Our target was Elongin-B.

Target sequence: IDVFLMIRRHKTTIFMDAKESSTVFELKRIVQGILKWPLVEQQLYKDDQLLDDRKTLGECGFTSQTAWPQAPATVGLGFKADESRDELTTCKS

Starting minibinder sequence: EKYFYIVLEYDEPASEREEKLIIAAIAVLHKYNRKNGQYPKIRIKYSNPSDVLKALIFVLRRLMSLEEIEELLEENISDEEIVEEIMEILRRQ

Folding the sequences together gives this model.
Amino acid sequence: IDVFLMIRRHKTTIFMDAKESSTVFELKRIVQGILKWPLVEQQLYKDDQLLDDRKTLGECGFTSQTAWPQAPATVGLGFKADESRDELTTCKS
Amino acid sequence: EKYFYIVLEYDEPASEREEKLIIAAIAVLHKYNRKNGQYPKIRIKYSNPSDVLKALIFVLRRLMSLEEIEELLEENISDEEIVEEIMEILRRQ
């Protein structure tokens, strides 16, 4: 089952199909090939929540009903260099 | 294993309207390529989102007639105003 994604970082957007059964890690590998950014530096987000590499896209809530070409689901793309963002700062106590 | 992707890059942020138009154009292109068993990997880079949209529209027009594009838009895009605006842009080319 395919889901349709819009992976976004700053001025870059990737529109692509992915299998619902694919893992977040596998998605990072595809992004690495497309953008040539090391997968270990990538952070993928759904609604500002960091996605676990071991989960499938379906387990993260991406379904063909909510992620289709006319209304693609958004995946945020960040890098570890973005750790100075407020969310990471508040995790340091 | 076969997947479709388009990478869009533009320096200026897209308005909500521009984004809807771009998504609609990509949905039509996706439907066309899936219907024809094709999985292209496309990269488009411009300074602004309006040029990205024009590039997408140009690609659609090279693949299909205005009538064919309109049919795919109407079948796949529920927002009637978006469909009409894309058709207006196509007619000007």

Every structure and binding outcome here was computed, and none was measured.

## Candidate 1

Modeling suggested that, with p.Ile6Asn and p.Glu9Asp, the binder lost much of its affinity. Both mutations sat in its first strand, which paired with a target strand. Asn6 kept the backbone hydrogen bond to target Phe15, while Asp9 still bonded to target Thr12 but shifted its packing there from Lys11. Binder Ile26 also left target Phe4. Asparagine and aspartate are poor strand formers, which may explain more than these modest contact changes did.

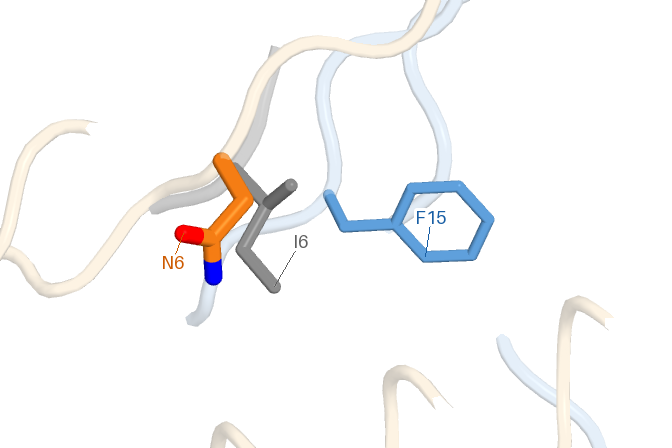
Binder p.Ile6Asn is shown beside target Phe15, with the old side chain gray, the new one orange and the target blue. The close-ups each come from a single predicted structure, whose polar contacts are dashed; only those that persist from model to model count as bonds in the text.

## Candidate 2

For this binder, p.Leu8Phe with p.Ile23Thr was predicted to hinder binding. Strand residue 8 traded target Phe15 for Met6 and Thr13. In the binder's first helix, Ile23 had nestled against target Met6, Phe15, Gln70 and Pro72, whereas the smaller, more polar threonine reached only Pro72. That largely hydrophobic patch was probably left less well covered.

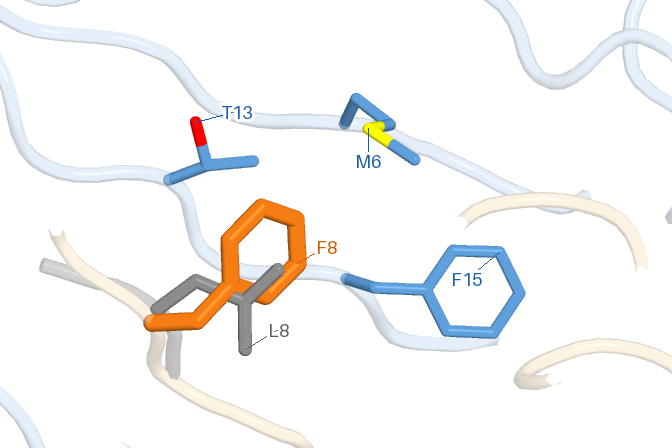
Binder p.Leu8Phe appears with target Met6, Thr13 and Phe15.

## Candidate 3

Carrying p.Phe4Tyr and p.Arg34His, the binder was expected to attach about as firmly as the parent. Its loop residue 4 gave up packing against the target's own Phe4 and a backbone bond to target Asp17. On the first helix, Arg34's salt bridges to target Asp2 and Asp17 gave way to a histidine hydrogen bond with Asp17. The contacts did not explain why these losses were tolerated.

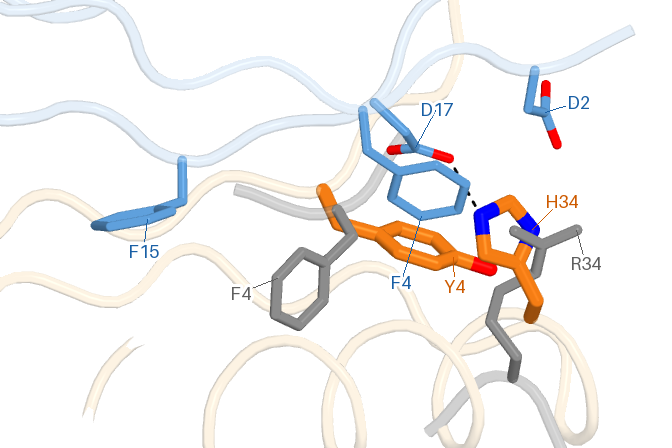
Binder p.Phe4Tyr and p.Arg34His appear with target Asp2, Phe4, Phe15 and Asp17.

## Candidate 4

Next came p.Phe4Tyr with p.Tyr10Asp, and the predicted verdict was a loss. Binder Tyr4 again only grazed the target, while Asp10, at the strand's end, lost the backbone bond that tyrosine had made to target Lys11. Since p.Phe4Tyr had just been tolerated in other company, the aspartate was the likelier cause, perhaps through fraying of the strand.

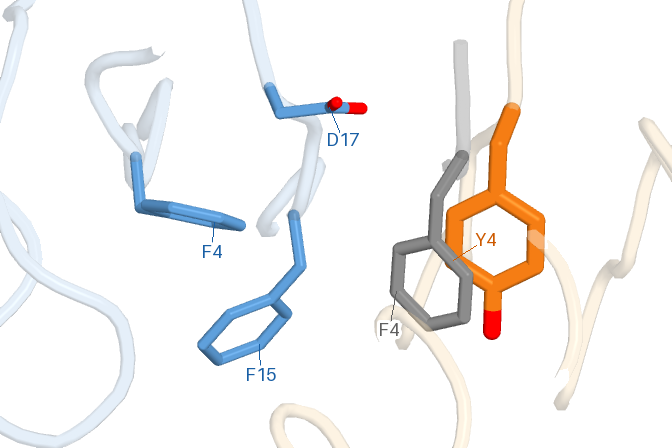
Binder p.Phe4Tyr appears with target Phe4, Phe15 and Asp17.

## Candidate 5

According to the prediction, p.Tyr3Phe, p.Leu8His and p.Ile26Glu made the binder far worse at holding the target. Loop residue 3 still leaned on target Ile30. But His8 packed against target Thr13 instead of Phe15, and Glu26, in the first helix, kept target Phe15 while losing Phe4. Polar groups were plausibly poor replacements for hydrocarbon beside those aromatic rings.

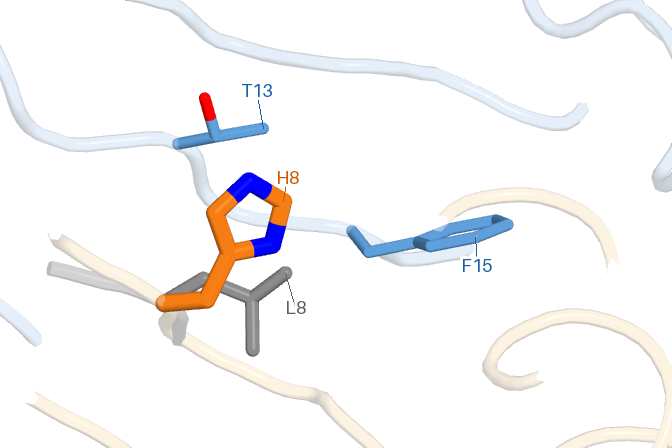
Binder p.Leu8His appears with target Thr13 and Phe15.

## Candidate 6

Then we had p.Glu9Lys and p.Tyr10Phe, and computed affinity was roughly maintained. Lys9 rested against target Thr12, without glutamate's hydrogen bond there or its packing on target Lys11. Binder Asp11 also lost its salt bridge to that lysine. Phe10 preserved the backbone bond to it, however, suggesting that strand pairing mattered more here than those side-chain contacts.

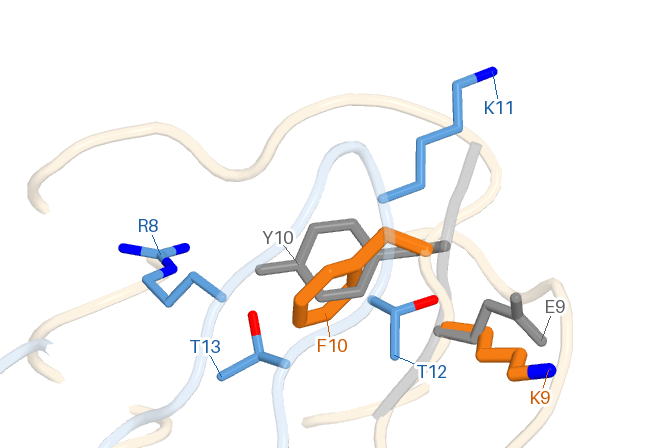
Binder p.Glu9Lys and p.Tyr10Phe appear with target Arg8, Lys11, Thr12 and Thr13.

## Candidate 7

Modeling suggested that p.Leu8Phe, p.Ile26Phe and p.Asn76His cost the binder a great deal of affinity. Both new rings touched target Phe15, but residue 26 exchanged target Phe4 for Met16. In the third helix, His76 dropped asparagine's hydrogen bonds to target Gln70 and merely brushed Trp68. The rings may have been too bulky, though no mutation was isolated.

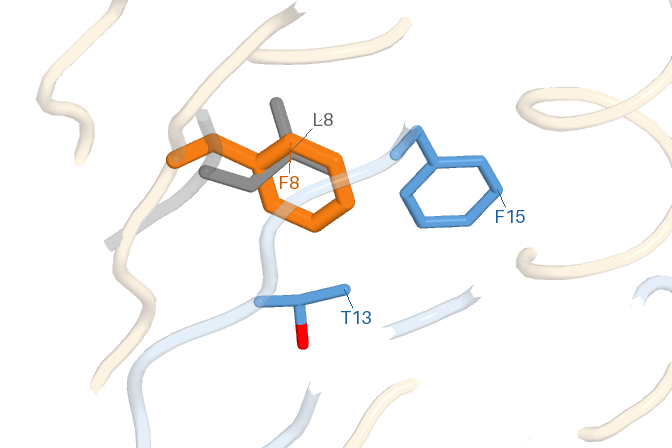
Binder p.Leu8Phe is drawn beside target Thr13 and Phe15.

## Candidate 8

For this binder, p.Tyr10Met with p.Asn76Met was predicted to help binding. Met10 kept the strand's backbone bond to target Lys11. Met76 lost the hydrogen bonds to target Gln70, and neighboring binder Ile77 slipped off that residue too. So the contacts did not account for the gain, and neither methionine could take the credit alone. Both were carried forward in the new parent.

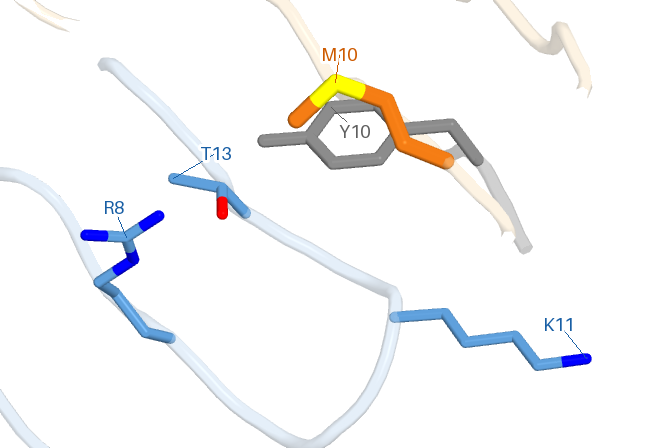
Binder p.Tyr10Met is drawn beside target Arg8, Lys11 and Thr13.

## Candidate 9

Carrying p.Phe4Ser and p.Met76Arg, the binder was expected to hold on about as firmly as this new parent. The small serine gave up the loop's packing against target Phe4, and Arg76, like methionine, only skimmed target Gln70. Meanwhile, binder Arg34 regained its salt bridge to target Asp17, and binder Ile77 returned to Gln70, possibly offsetting the loss.

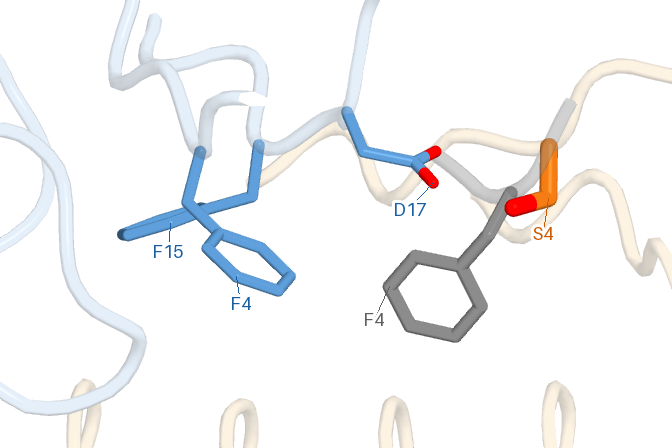
Binder p.Phe4Ser is drawn beside target Phe4, Phe15 and Asp17.

## Candidate 10

For p.Leu8Trp with p.Glu19Leu, the computed verdict was a heavy loss. Leu19, in the first helix, touched target Met6 but could not replace glutamate's salt bridge to target Arg8. Trp8 still reached target Phe15, yet binder Ile23 lost that ring, and binder Phe4 and Ile26 both left target Phe4. The large indole may have pushed its neighbors out of place.

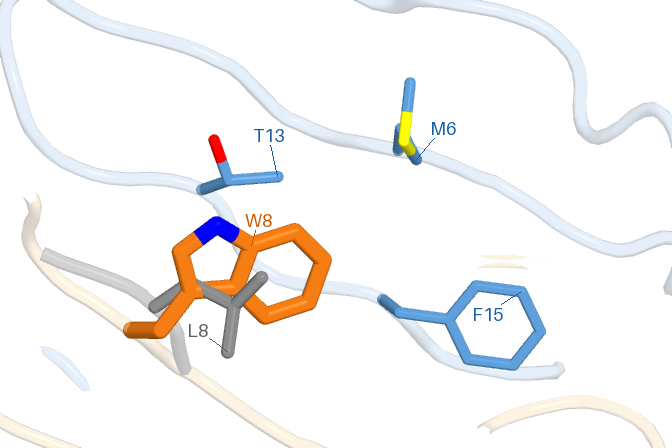
Binder p.Leu8Trp is drawn beside target Met6, Thr13 and Phe15.

## Candidate 11

According to the prediction, p.Ala27Phe and p.Met76Gln left the binder worse at holding the target. Ala27, on the first helix, had fitted against target Pro69 and Gln70, whereas phenylalanine lay against Trp68. Binder Ile23 and His30 also lost their contacts with Gln70 and Pro69, respectively, while residue 76 remained peripheral. The helix probably needed a small residue to approach this target loop.

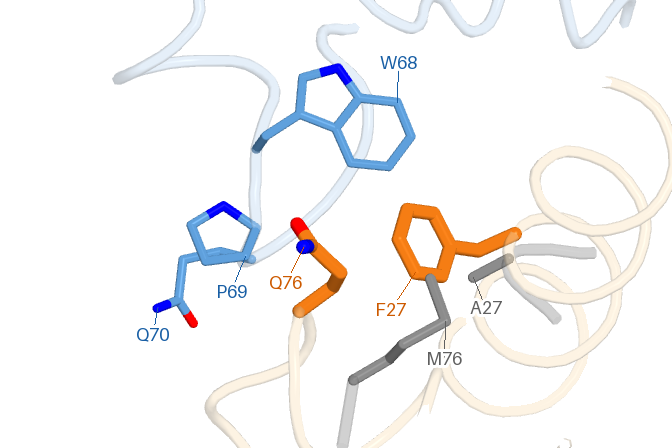
Binder p.Ala27Phe and p.Met76Gln are drawn beside target Trp68, Pro69 and Gln70.

## Candidate 12

With p.Tyr5Asp and p.His30Ser, modeled affinity worsened sharply. In the strand, Tyr5 had covered target Met16 and Ile34, but aspartate kept only Ile34, bringing a charge to a greasy surface. In the first helix, His30 had packed against target Phe4, Asp17 and Pro69 and hydrogen-bonded to Asp17; serine scarcely reached that site. Either change could have been costly.

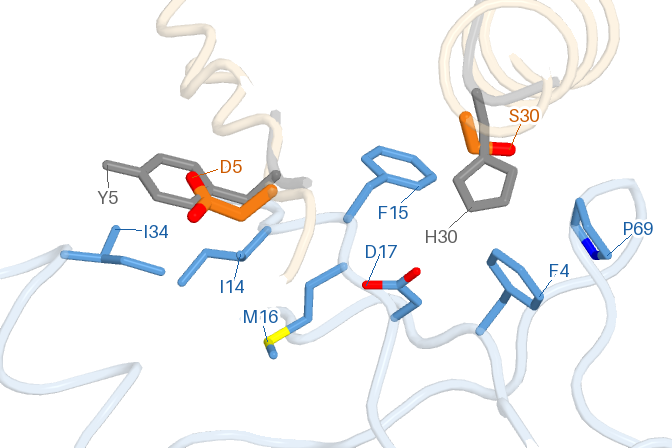
Binder p.Tyr5Asp and p.His30Ser appear with target residues including Phe4, Met16, Asp17, Ile34 and Pro69.

## Candidate 13

Modeling suggested that, with p.Glu9Ser and p.Glu19Gln, the binder retained about the same affinity. Ser9 replaced packing against target Thr12 with a hydrogen bond. Gln19 surrendered the salt bridge to target Arg8, while binder Arg34 gained one to target Asp17. The Arg8 bridge therefore looked dispensable, which cast more suspicion on the tryptophan in candidate 10.

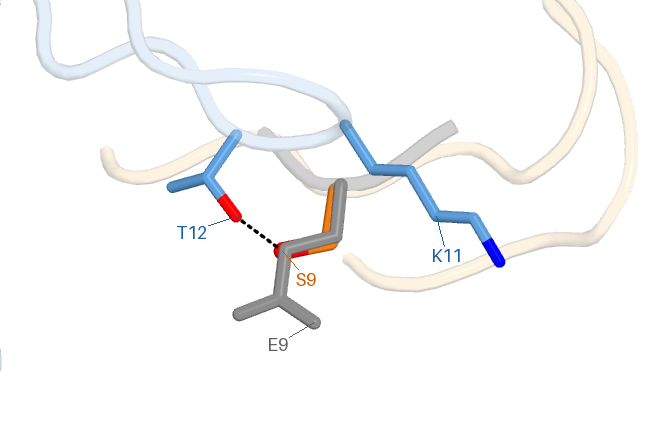
Binder p.Glu9Ser is shown with target Lys11 and Thr12.

## Candidate 14

For this binder, p.Met10Asp, p.Asp11Glu and p.Ile23Glu were predicted to hinder binding severely. Asp10 kept its backbone bond to target Lys11. In the following loop, Glu11 exchanged a salt bridge to that lysine for packing on it and hydrogen bonds to it and target Thr13. Glu23 retained target Phe15 but lost Gln70 and Pro72. A charge in that hydrophobic patch, perhaps along with a less stable strand, likely outweighed the new bonds.

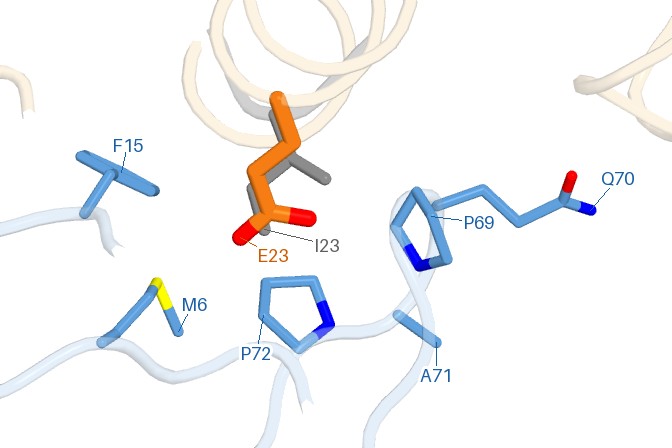
Binder p.Ile23Glu is shown with target residues including Met6, Phe15, Gln70 and Pro72.

## Candidate 15

Carrying p.Phe4His and p.Arg34Gly, the binder was expected to attach less firmly. His4 let go of target Phe4, Gly34 lost the salt bridge to target Asp2, and binder His30 no longer bonded to target Asp17. Because binder position 4 had accepted other residues, glycine was the stronger suspect: it removed a charge facing an acidic patch, and it tends to loosen helices.

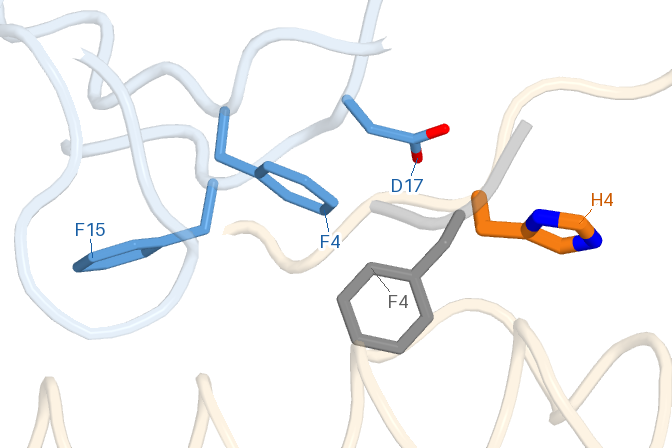
Binder p.Phe4His is shown with target Phe4, Phe15 and Asp17.

## Candidate 16

The next mutations were p.Val7Ser, p.Asp11Arg and p.Arg34Asn, and the modeled verdict was a loss. In mid-strand, serine could not reproduce valine's hydrophobic contact with target Ile14. Arg11 forfeited the salt bridge to target Lys11, and Asn34 the one to target Asp2. Packing and charge pairing went together, so their costs could not be separated.

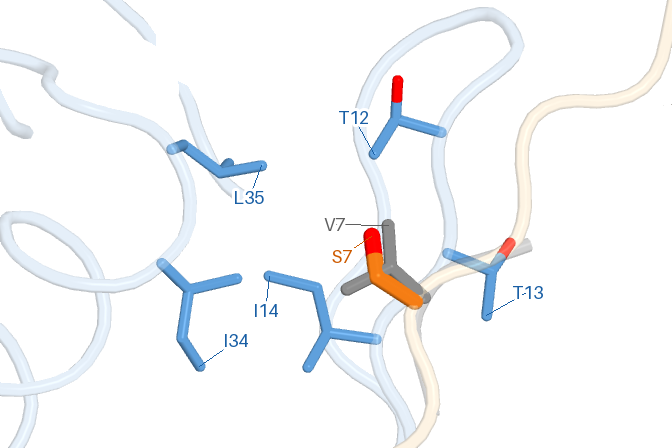
Binder p.Val7Ser is shown with target Thr12, Thr13, Ile14, Ile34 and Leu35.

## Candidate 17

According to the prediction, p.Tyr5Ile, p.Ile6Val and p.Glu9Thr made the binder better at holding the target. Ile5 kept target Ile34 and released Met16, which binder Tyr3 picked up. Val6 preserved the backbone bond to target Phe15. Where glutamate had simply rested on target Thr12, Thr9 hydrogen-bonded to it and packed against Lys11. Binder Phe4 and Arg34 also regained bonds to target Asp17.

All three new residues were beta-branched, a shape that favors strands, so together they may have steadied the pairing. They were carried forward as the new parent.

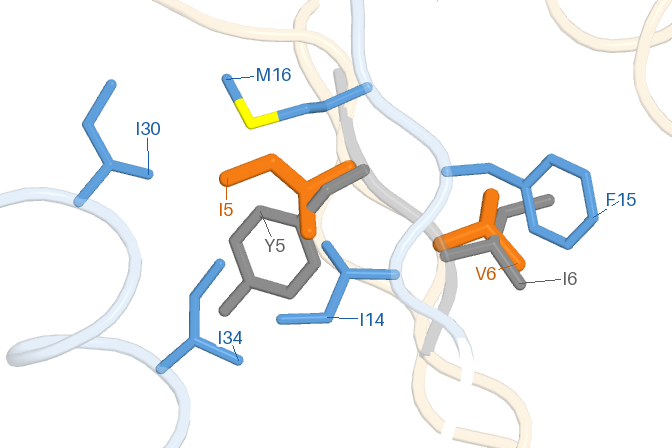
Binder p.Tyr5Ile and p.Ile6Val are shown with target Ile14, Phe15, Met16, Ile30 and Ile34.

## Candidate 18

With p.Asp11Pro and p.Ile22Glu, predicted affinity fell steeply. In the parent, loop residue Asp11 had formed a salt bridge with target Lys11, and Ile22, in the first helix, had lightly touched target Phe15. This candidate could not be placed reliably on the target, so its contacts were unknown. Proline may have distorted the loop, or glutamate may have upset the binder's own packing.

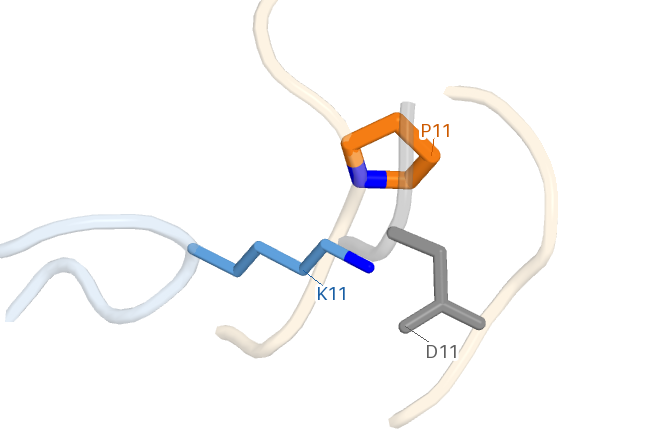
Binder p.Asp11Pro is shown with target Lys11.

## What the predictions favored

The best design overall was candidate 17, carrying p.Tyr5Ile, p.Ile6Val, p.Glu9Thr, p.Tyr10Met and p.Asn76Met. It was predicted to bind far better than the starting design, with a confidently modeled interface.

Final sequence: EKYFIVVLTMDEPASEREEKLIIAAIAVLHKYNRKNGQYPKIRIKYSNPSDVLKALIFVLRRLMSLEEIEELLEEMISDEEIVEEIMEILRRQ

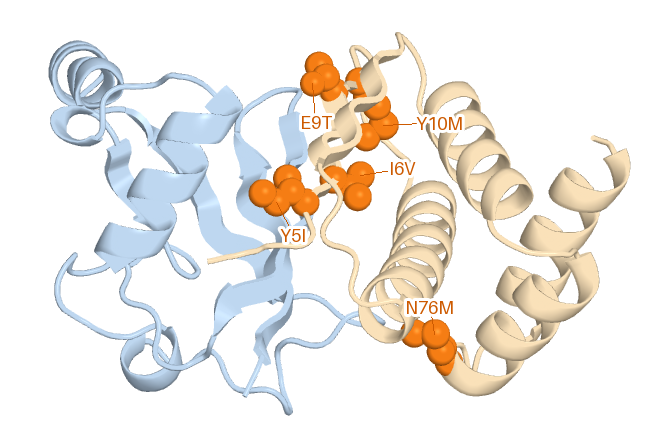
The whole final complex shows the target in pale blue and the binder in pale orange, with side chains changed from the start as orange spheres.

So what did Elongin-B want? The predictions favored a binder strand whose residues 6, 8 and 10 paired through the backbone with target Phe15, Thr13 and Lys11. Beta-branched hydrophobic residues suited binder positions 5 to 7, followed by leucine at 8, threonine at 9 and methionine at 10.

Alongside that strand, they favored a helix with Ile23 and Ile26 covering the patch around target Phe15, a small Ala27 against target Pro69 and Gln70, and His30 and Arg34 facing target Asp17. Binder positions 4, 9, 19, 34 and 76 each tolerated some change.

The things to avoid were aromatic rings at binder positions 8, 26 and 27, polar or charged residues at 5 to 7, 23 and 26, aspartate at 10, serine at 30, glycine at 34, and proline at 11 combined with glutamate at 22. Since every candidate combined mutations, each of these single-position preferences remained an inference.